Substitutions in a minibinder against a Bacteroidota YQFF ortholog

The target was a Bacteroidota membrane protein containing an HD superfamily hydrolase domain, an ortholog of YQFF.

Target sequence: MYHDIGKLGSPIFFTENQNNGLNPHEKMPYDESAQIVIHHIESGIKMAQKEKLPRQIIDFIATHQGTMQTKYFYNSFINQNPDEDVDISMFSYPGPTPFTKETAVLMMADSVEAASRSLKSYTDDEIDRLVENIINSQIAEDQFIEAPITFKEISQVKDIFKQKLKNIYHARIEYPELKKKKK

Starting binder sequence: MTEIQKITILRAAYLFYRAVRDLDDDGGDDDSRRRFRAALRELRLLVRYYNANDSSLFEEVAQ

Predicted starting complex, target first:
Amino acid sequence: MYHDIGKLGSPIFFTENQNNGLNPHEKMPYDESAQIVIHHIESGIKMAQKEKLPRQIIDFIATHQGTMQTKYFYNSFINQNPDEDVDISMFSYPGPTPFTKETAVLMMADSVEAASRSLKSYTDDEIDRLVENIINSQIAEDQFIEAPITFKEISQVKDIFKQKLKNIYHARIEYPELKKKKK
Amino acid sequence: MTEIQKITILRAAYLFYRAVRDLDDDGGDDDSRRRFRAALRELRLLVRYYNANDSSLFEEVAQ
């Protein structure tokens, strides 16, 4: 089972990273932006139901973001509205949390890929810290307590994602100086 | 279901979900609709293929 974990997360995550740079809700207030991304879960569930897809597909869509806070939008909203009293639940995915190993791995993969698009530097240390910070934040928010995934398996996932990100960014730097590539 | 079958299906499910997300974000333009239909078709083919080879592998959603 855990031998195949890297295949589940890595190929899906990094082969589908087609950058267009556009974010259609970038000009919106941060609380509205949070509601849009949280609403994507409901839209996905409704579309899967409309298309009569199996329950296992619907369960995946429902759980792959767990109950994580949309911290970027929450923090950005608070910074712009420091006197506003807001319900943190407006900035949290509805859950439930993943209850399969595969869905937990996909949650990690999606979050790491999304965060990697914001890196200003792609050194090995920056990539290592990004992967650790994202996944350790998910552990701290109890996202995997219902999933049959061990800490050893989570460590293996981290190592796989670190290596995959390093490989992708090697390919993107266009080899202007081979001496820099030897790191 | 074998682990490879699970991986293949969940990958297709994730691509379907991303296509729905893009459809919402892009206002249903022709490109996002085309990508949605392609993702849905691929996911349906995989579900049918695995059900045909291992009957009752997936339960259909009630209504």
């Amino acid at each position: 089972m855990y031998h195949d974990i890297g295949k589940l997360g890595s190929p899906i995550f990094f082969t589908e990273n087609q950058n267009n740079g556009l974010n259609p809700h970038e000009k919106m207030p941060y609380d509205e932006s949070a509601q849009i991304v949280i609403h994507h879960i409901e839209s996905g569930i409704k579309m899967a139901q409309k298309e009569k897809l199996p329950r296992q597909i619907i369960d995946f869509i429902a759980t792959h973001q767990g109950t994580m806070q949309t911290k970027y939008f929450y923090n950005s909203f608070i910074n712009q509205n420091p006197d506003e009293d807001v319900d943190i639940s407006m900035f949290s995915y509805p859950g439930p949390t993943p209850f399969t190993k595969e869905t937990a791995v996909l949650m990690m993969a999606d979050s790491v890929e999304a965060a990697s698009r914001s890196l200003k530097s792609y050194t090995d240390d920056e990539i290592d810290r990004l992967v650790e910070n994202i996944i350790n934040s998910q552990i701290a928010e109890d996202q995997f307590i219902e999933a049959p995934i061990t800490f050893k398996e989570i460590s293996q996932v981290k190592d796989i994602f670190k290596q995959k990100l390093k490989n992708i960014y090697h390919a993107r730097i266009e080899y202007p100086e081979l001496k820099k590539k030897k790191k | 279901m074998t682990e490879i079958q699970k991986i293949t299906i969940l990958r297709a499910a994730y691509l379907f979900y991303r296509a729905v997300r893009d459809l919402d974000d892009d206002g249903g333009d022709d490109d996002s609709r085309r990508r949605f239909r392609a993702a849905l078709r691929e996911l349906r083919l995989l579900v049918r293929y695995y059900n045909a080879n291992d009957s009752s592998l997936f339960e259909e959603v009630a209504q």

All structures and effects described here were computed, and none has been confirmed by experiment.

1. The first mutant carried K6R and R21Q, both in helix 1 of the binder, and was predicted to impair binding severely. K6 had only grazed target E102, whereas R6 lay against it and formed a salt bridge. Q21 rested on target H40, as R21 had. The binder shifted, and the backbone of its E59 picked up a hydrogen bond to target Q56. These added contacts did not account for the loss, and neither substitution could be singled out. The starting design remained the current lead.

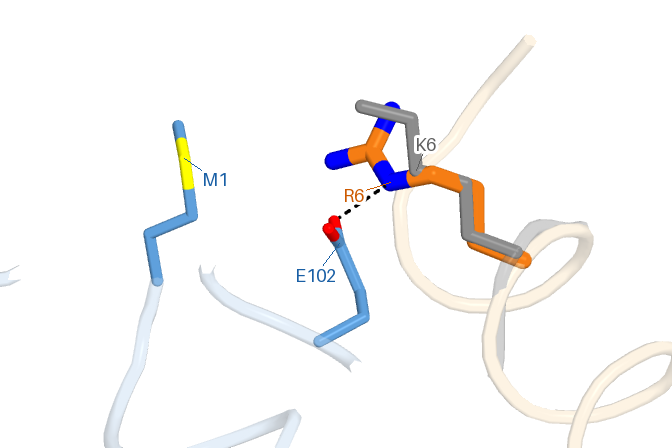
Binder substitution K6R, with the old side chain in gray, the new one in orange, and target M1 and E102 in blue. These views use one predicted model apiece and draw its polar contacts as dashes; the text goes by what most predictions agree on, which may be fewer bonds.

2. L40M and L43Q, in helix 2, were together predicted to impair binding greatly. In the current lead, L40 lay against target E51 and L53, and L43 against target L53 and I57. The mutant could not be placed reliably on the target, so its contacts were unknown. Putting a polar amide against two aliphatic side chains was a plausible cost, though the methionine may also have contributed.

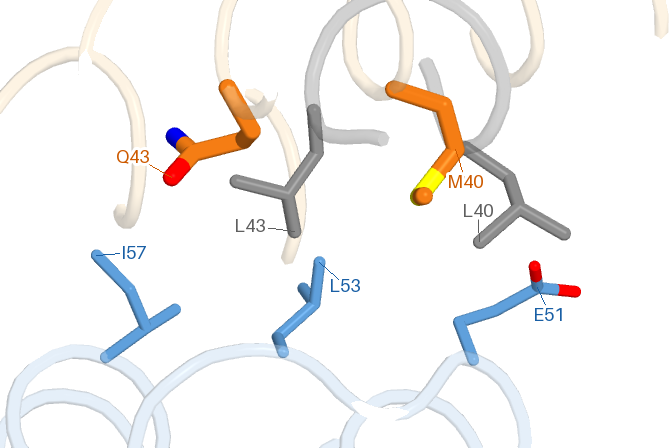
Binder substitutions L40M and L43Q, with target E51, L53 and I57.

3. Combining L10I, L15K and V20Y in helix 1 was predicted to impair binding sharply. I10 kept the leucine's contacts with target E102 and L106 but lost target F60. Y20 met the same residues as the valine, target S43, G44 and M47, and position 15 made no lasting contact in either form. The binder moved, and its D24 lost a hydrogen bond to target S43. The tyrosine may have been too bulky for such a close approach to the target helix.

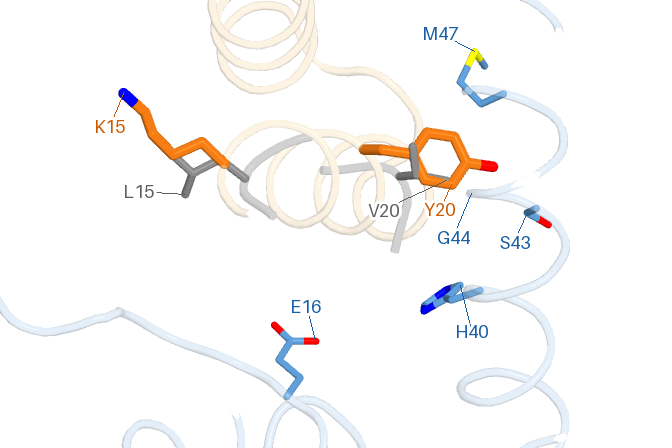
Binder substitutions V20Y and L15K, with target residues including S43, G44 and M47.

4. A mutant with T8I in helix 1, V47I in helix 2 and F58W in the C-terminal loop was predicted to improve binding. V47 had touched target P54, and the longer isoleucine reached target I57 as well. F58 had lain on target P54 and Q56, while W58 covered target Q56 and I57. Neither residue at position 8 engaged the target consistently. The binder also repositioned, and its E3 gained a salt bridge to target K101. Better burial of target I57 was a reasonable explanation, and all three substitutions passed into the current lead.

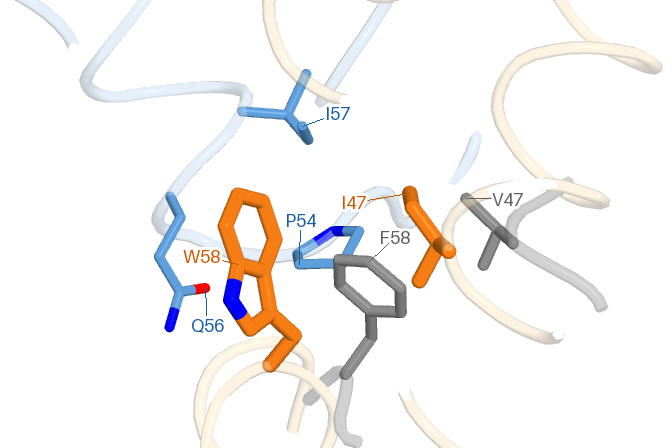
Binder substitutions F58W and V47I, with target P54, Q56 and I57.

5. The single reversion W58F was predicted to impair binding. The smaller ring left target I57 and returned to target P54, keeping its contact with target Q56. Binder I7 gained a contact with target L8, but the salt bridge from binder E3 to target K101 disappeared. Because I8 and I47 were still in the binder, this comparison showed that the tryptophan made a contribution of its own.

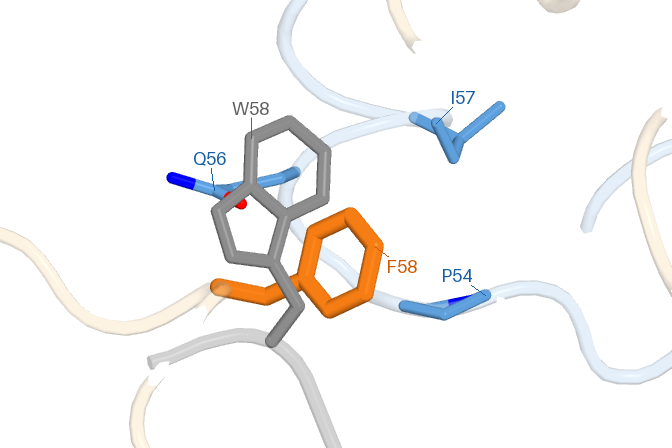
Binder substitution W58F, with target P54, Q56 and I57.

6. W58Y, at the same loop position, was also predicted to impair binding. Like phenylalanine, tyrosine sat on target P54 and Q56 and missed target I57. The binder shifted, separating its E3 from target K101 and its Y14 from target H64. A hydroxyl on a single ring apparently could not replace the broad surface of the indole, and W58 stayed.

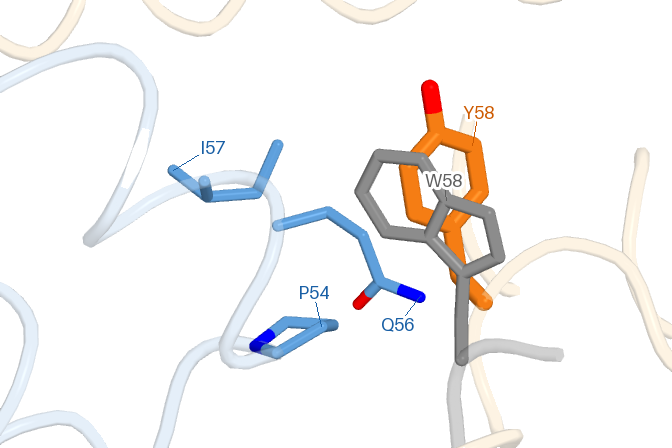
Binder substitution W58Y, with target P54, Q56 and I57.

7. In helix 2, L46M was predicted to impair binding. Neither leucine nor methionine made a persistent contact with the target, so the interface offered no explanation. An effect on the binder's own packing was possible.

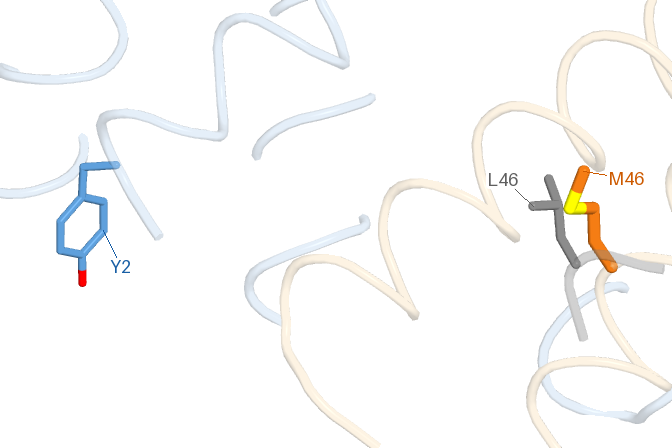
Binder substitution L46M, with target Y2.

8. Y14L, in the middle of helix 1, was predicted to improve binding. The tyrosine had hydrogen-bonded to target D110 in the starting design, but in the current lead it simply lay against target F13, F60 and H64. Leucine kept both phenylalanine contacts and touched target D110 in place of the histidine. One turn along the helix, binder R18 gained a salt bridge to target D110, and farther off, binder E3 settled against target K101. The smaller side chain probably preserved the hydrophobic packing while giving the arginine access to the carboxylate. This mutant became the current lead.

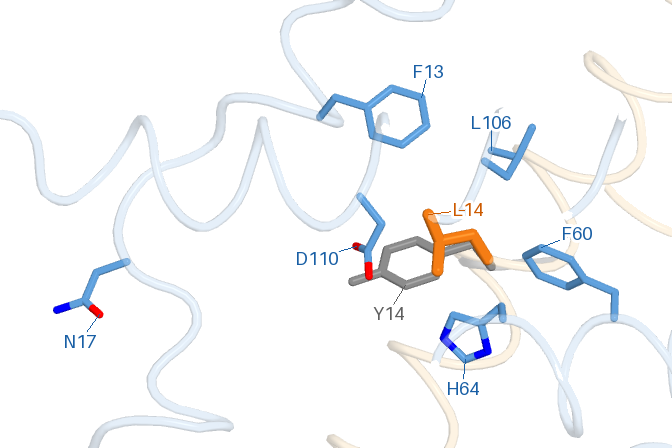
Binder substitution Y14L, with target residues including F13, F60, H64 and D110.

9. The helix 1 pair R18L and D25N was predicted to impair binding. R18 had formed salt bridges with target D110 and E113, whereas L18 found no stable partner. N25 retained the aspartate's hydrogen bond to target H40. The binder shifted, which took its I47 off target I57 and moved its E3 away from the like charge of target E102. The lost salt bridges seemed the likeliest cause, although R18L was not tested alone.

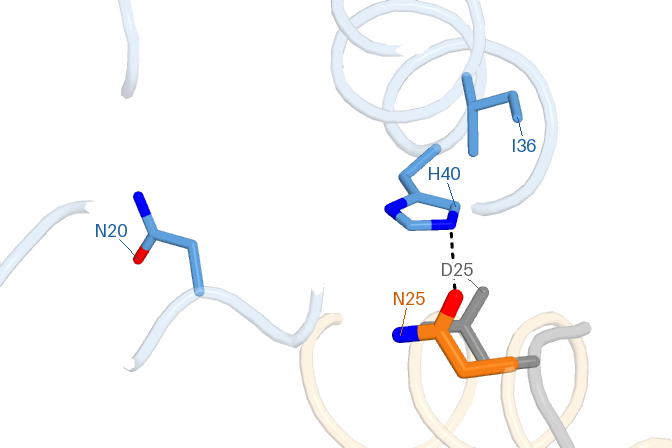
Binder substitution D25N, with target N20, I36 and H40.

10. E3S, near the start of helix 1, left predicted binding essentially unchanged. The glutamate had paired with target K101 but also sat close to the negative charge of target E102. Serine gave up the salt bridge and instead touched and hydrogen-bonded to target E102. The lost attraction may have been balanced by the new bond and the relief of repulsion. The current lead kept E3.

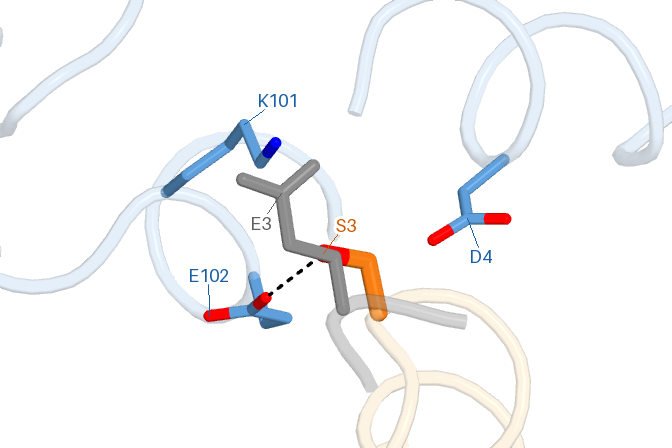
Binder substitution E3S, with target D4, K101 and E102.

11. Together, D24E in helix 1 and E60P in the C-terminal loop were predicted to improve binding. E24 hydrogen-bonded to target S43, as D24 had. E60 had only brushed target P54, and P60 had no regular contact. Elsewhere, binder R11 gained packing against target I12 and binder S55 a hydrogen bond to target Q56, while binder L40 and I47 lost target L53 and I57, respectively. The longer acid may have let the helix settle differently, or proline may have stiffened the loop. Both substitutions were carried into the current lead.

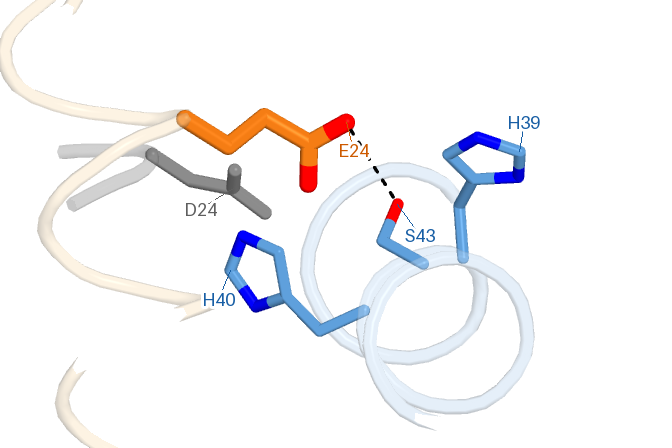
Binder substitution D24E, with target H39, H40 and S43.

12. L23I in helix 1 with L40Y in helix 2 was predicted to impair binding strongly. Position 23 had no sustained contact before or after, and Y40 lay on target E51 as the leucine had. However, binder R44 lost its salt bridge to that glutamate, and binder I4 and R11 came away from target D4 and I12. The large ring may have disturbed the neighboring charge pair, though a β-branched residue at 23 could also have strained helix 1.

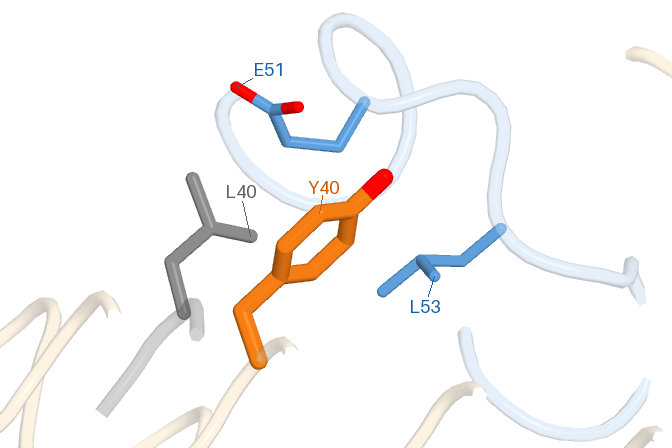
Binder substitution L40Y, with target E51 and L53.

13. The mutant bearing A13L and V20N, both in helix 1, was predicted to impair binding by a wide margin. A13 had fitted against target I57 and F60, whereas leucine met target I57 and I61. V20 had rested on target S43 and M47; asparagine kept the methionine contact and hydrogen-bonded to the serine. As the binder moved, its Y17 gained a hydrogen bond to the backbone of target I41 and its W58 reached target F60, but its I4, I7 and R11 lost target D4, E102 and I12, respectively. Extra bulk at 13 may have levered the start of the helix away, and the amide at 20 may have been costly to bury.

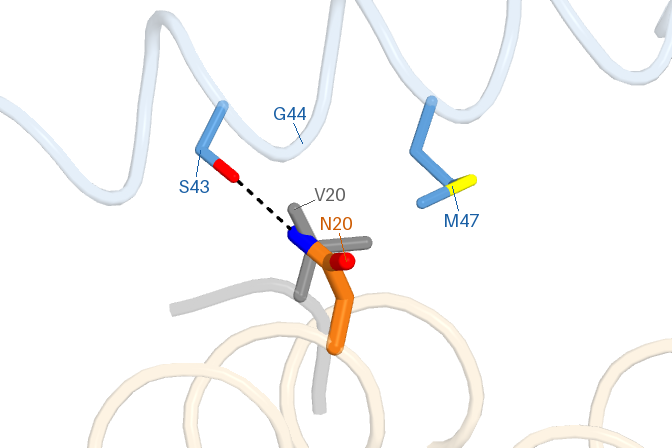
Binder substitution V20N, with target S43, G44 and M47.

14. Restoring two starting residues, with E24D in helix 1 and I47V in helix 2, was predicted to impair binding. D24 kept the hydrogen bond to target S43 and added a contact with target H40, while V47 still touched target P54. Binder L40 regained target L53, but binder I4 lost target D4, and the hydrogen bond from binder S55 to target Q56 broke. At least one of the longer side chains therefore seemed useful, perhaps through its effect on how the binder sat.

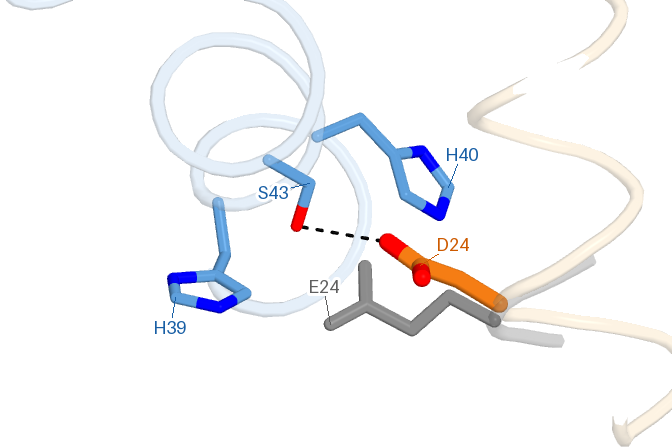
Binder substitution E24D, with target H39, H40 and S43.

15. Three helix 1 substitutions, I7Y, L10A and V20G, were jointly predicted to impair binding. I7 had nestled among target L8, F13 and E102, whereas tyrosine reached only target V105. A10 held target F60 and L106 but lost target E102, and G20 left target S43 and scarcely met target M47. In the shifted complex, binder L14 exchanged target F60 for H64, binder L40 gained target L53, and binder I47 took over from W58 on target I57. The loss probably reflected thinner hydrophobic packing along the helix, which glycine may also have destabilized.

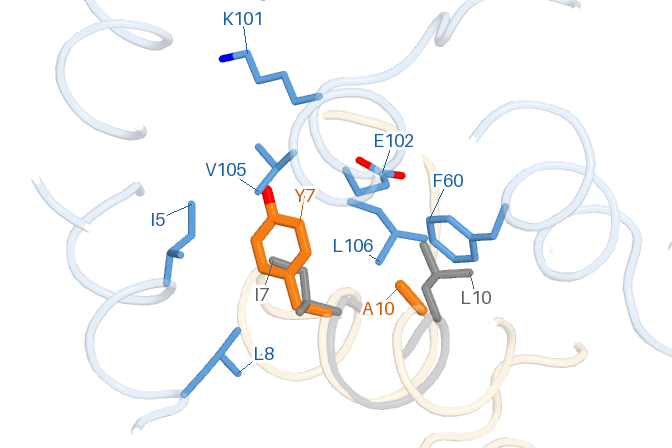
Binder substitutions I7Y and L10A, with target residues including L8, F60, E102, V105 and L106.

16. W58F, now made in a binder containing L14, E24 and P60, was predicted to impair binding. Phenylalanine kept target Q56 but lost target I57, and a regained contact between binder L40 and target L53 evidently did not compensate. Every replacement of the tryptophan had given up target I57, which supported the inference that the indole's reach mattered.

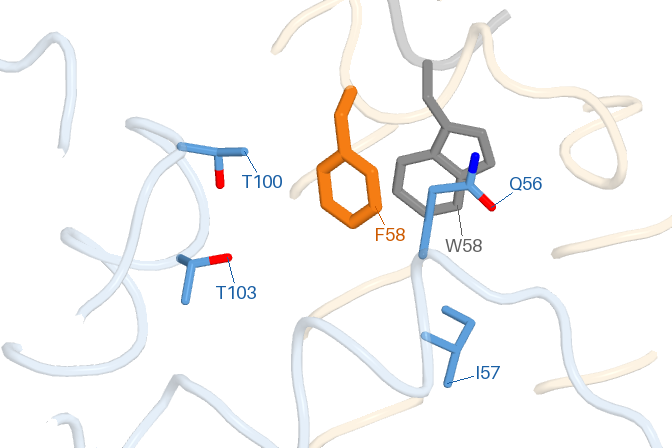
Binder substitution W58F, with target Q56, I57, T100 and T103.

17. R11K and A13M in helix 1, combined with L43F in helix 2, were predicted to impair binding drastically. R11 had lain across target I12 and F13 and hydrogen-bonded to the backbone of the former. A13 had faced target I57 and F60, and L43 target L53 and I57. No dependable arrangement of the mutant complex emerged. Two enlarged side chains could have crowded target I57, and lysine might not have reproduced the arginine's backbone bond, but both ideas remained conjecture.

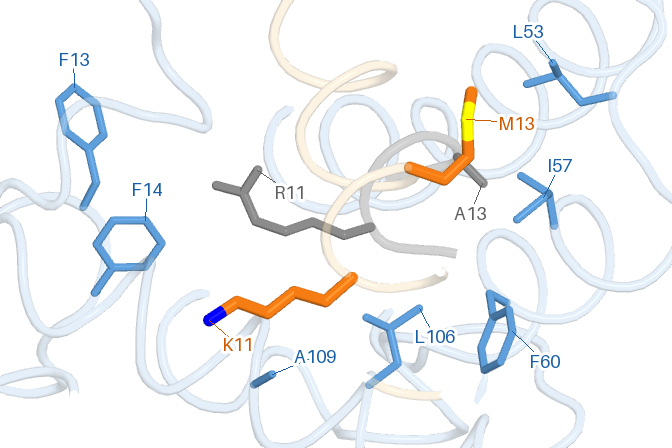
Binder substitutions R11K and A13M, with target residues including F13, I57 and F60.

18. Introducing I7T and L10N into helix 1 was predicted to impair binding severely. T7 retained none of the isoleucine's contacts with target L8, F13 and E102. N10 lost target E102 and stayed against target F60 and L106, whose side chains offered an amide no hydrogen-bonding partner. The binder shifted, and its E3, I4 and A13 lost target K101, D4 and F60, respectively, although its L14 and L40 gained target L106 and L53. Polar side chains appeared poorly suited to this largely hydrophobic patch, and the current lead was retained.

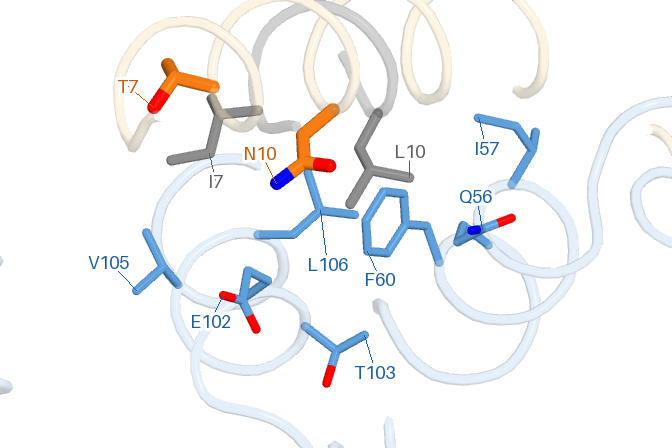
Binder substitutions L10N and I7T, with target residues including F60, E102, V105 and L106.

The best design overall was mutant 11, which carried T8I, Y14L, D24E, V47I, F58W and E60P. Its interface was modelled with confidence, and it was predicted to bind far better than the starting design.

Final binder sequence: MTEIQKIIILRAALLFYRAVRDLEDDGGDDDSRRRFRAALRELRLLIRYYNANDSSLWEPVAQ

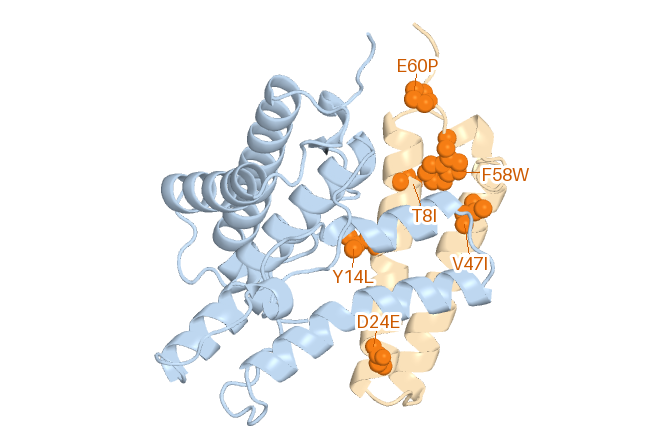
The whole final complex, with the target in pale blue, the binder in pale orange and the side chains that differ from the start as orange spheres.

Against this target, the predictions favored a binder with a closely fitted hydrophobic face on helix 1. That meant aliphatic side chains at binder positions 7, 10 and 14, which between them covered target L8, F13, F60 and L106, with leucine preferred to tyrosine at 14. The best design also kept a small alanine at 13 against target I57 and F60, and a compact valine at 20 against target S43 and M47. Binder F16 and Y17 supplied broad aromatic packing around target I61, although neither was varied. Beyond helix 1, binder L43, I47 and W58 covered the target stretch from L53 to I57, and tryptophan at 58 was the best-supported preference of all.

Around that core, the favored design had complementary polar groups: binder R18 with target D110 and E113, binder R44 with target E51, binder R11 with the backbone of target I12, and binder E24 and D25 with target S43 and H40. Binder position 3 accepted either glutamate or serine. The predictions argued against polar residues at binder positions 7, 10, 20 and 43, extra bulk at 13, 20, 40 and 43, and removal of the charge at 18, though these warnings all came from mutants with several substitutions. They generally favored preserving the fit of the hydrophobic face over adding an isolated hydrogen bond or salt bridge.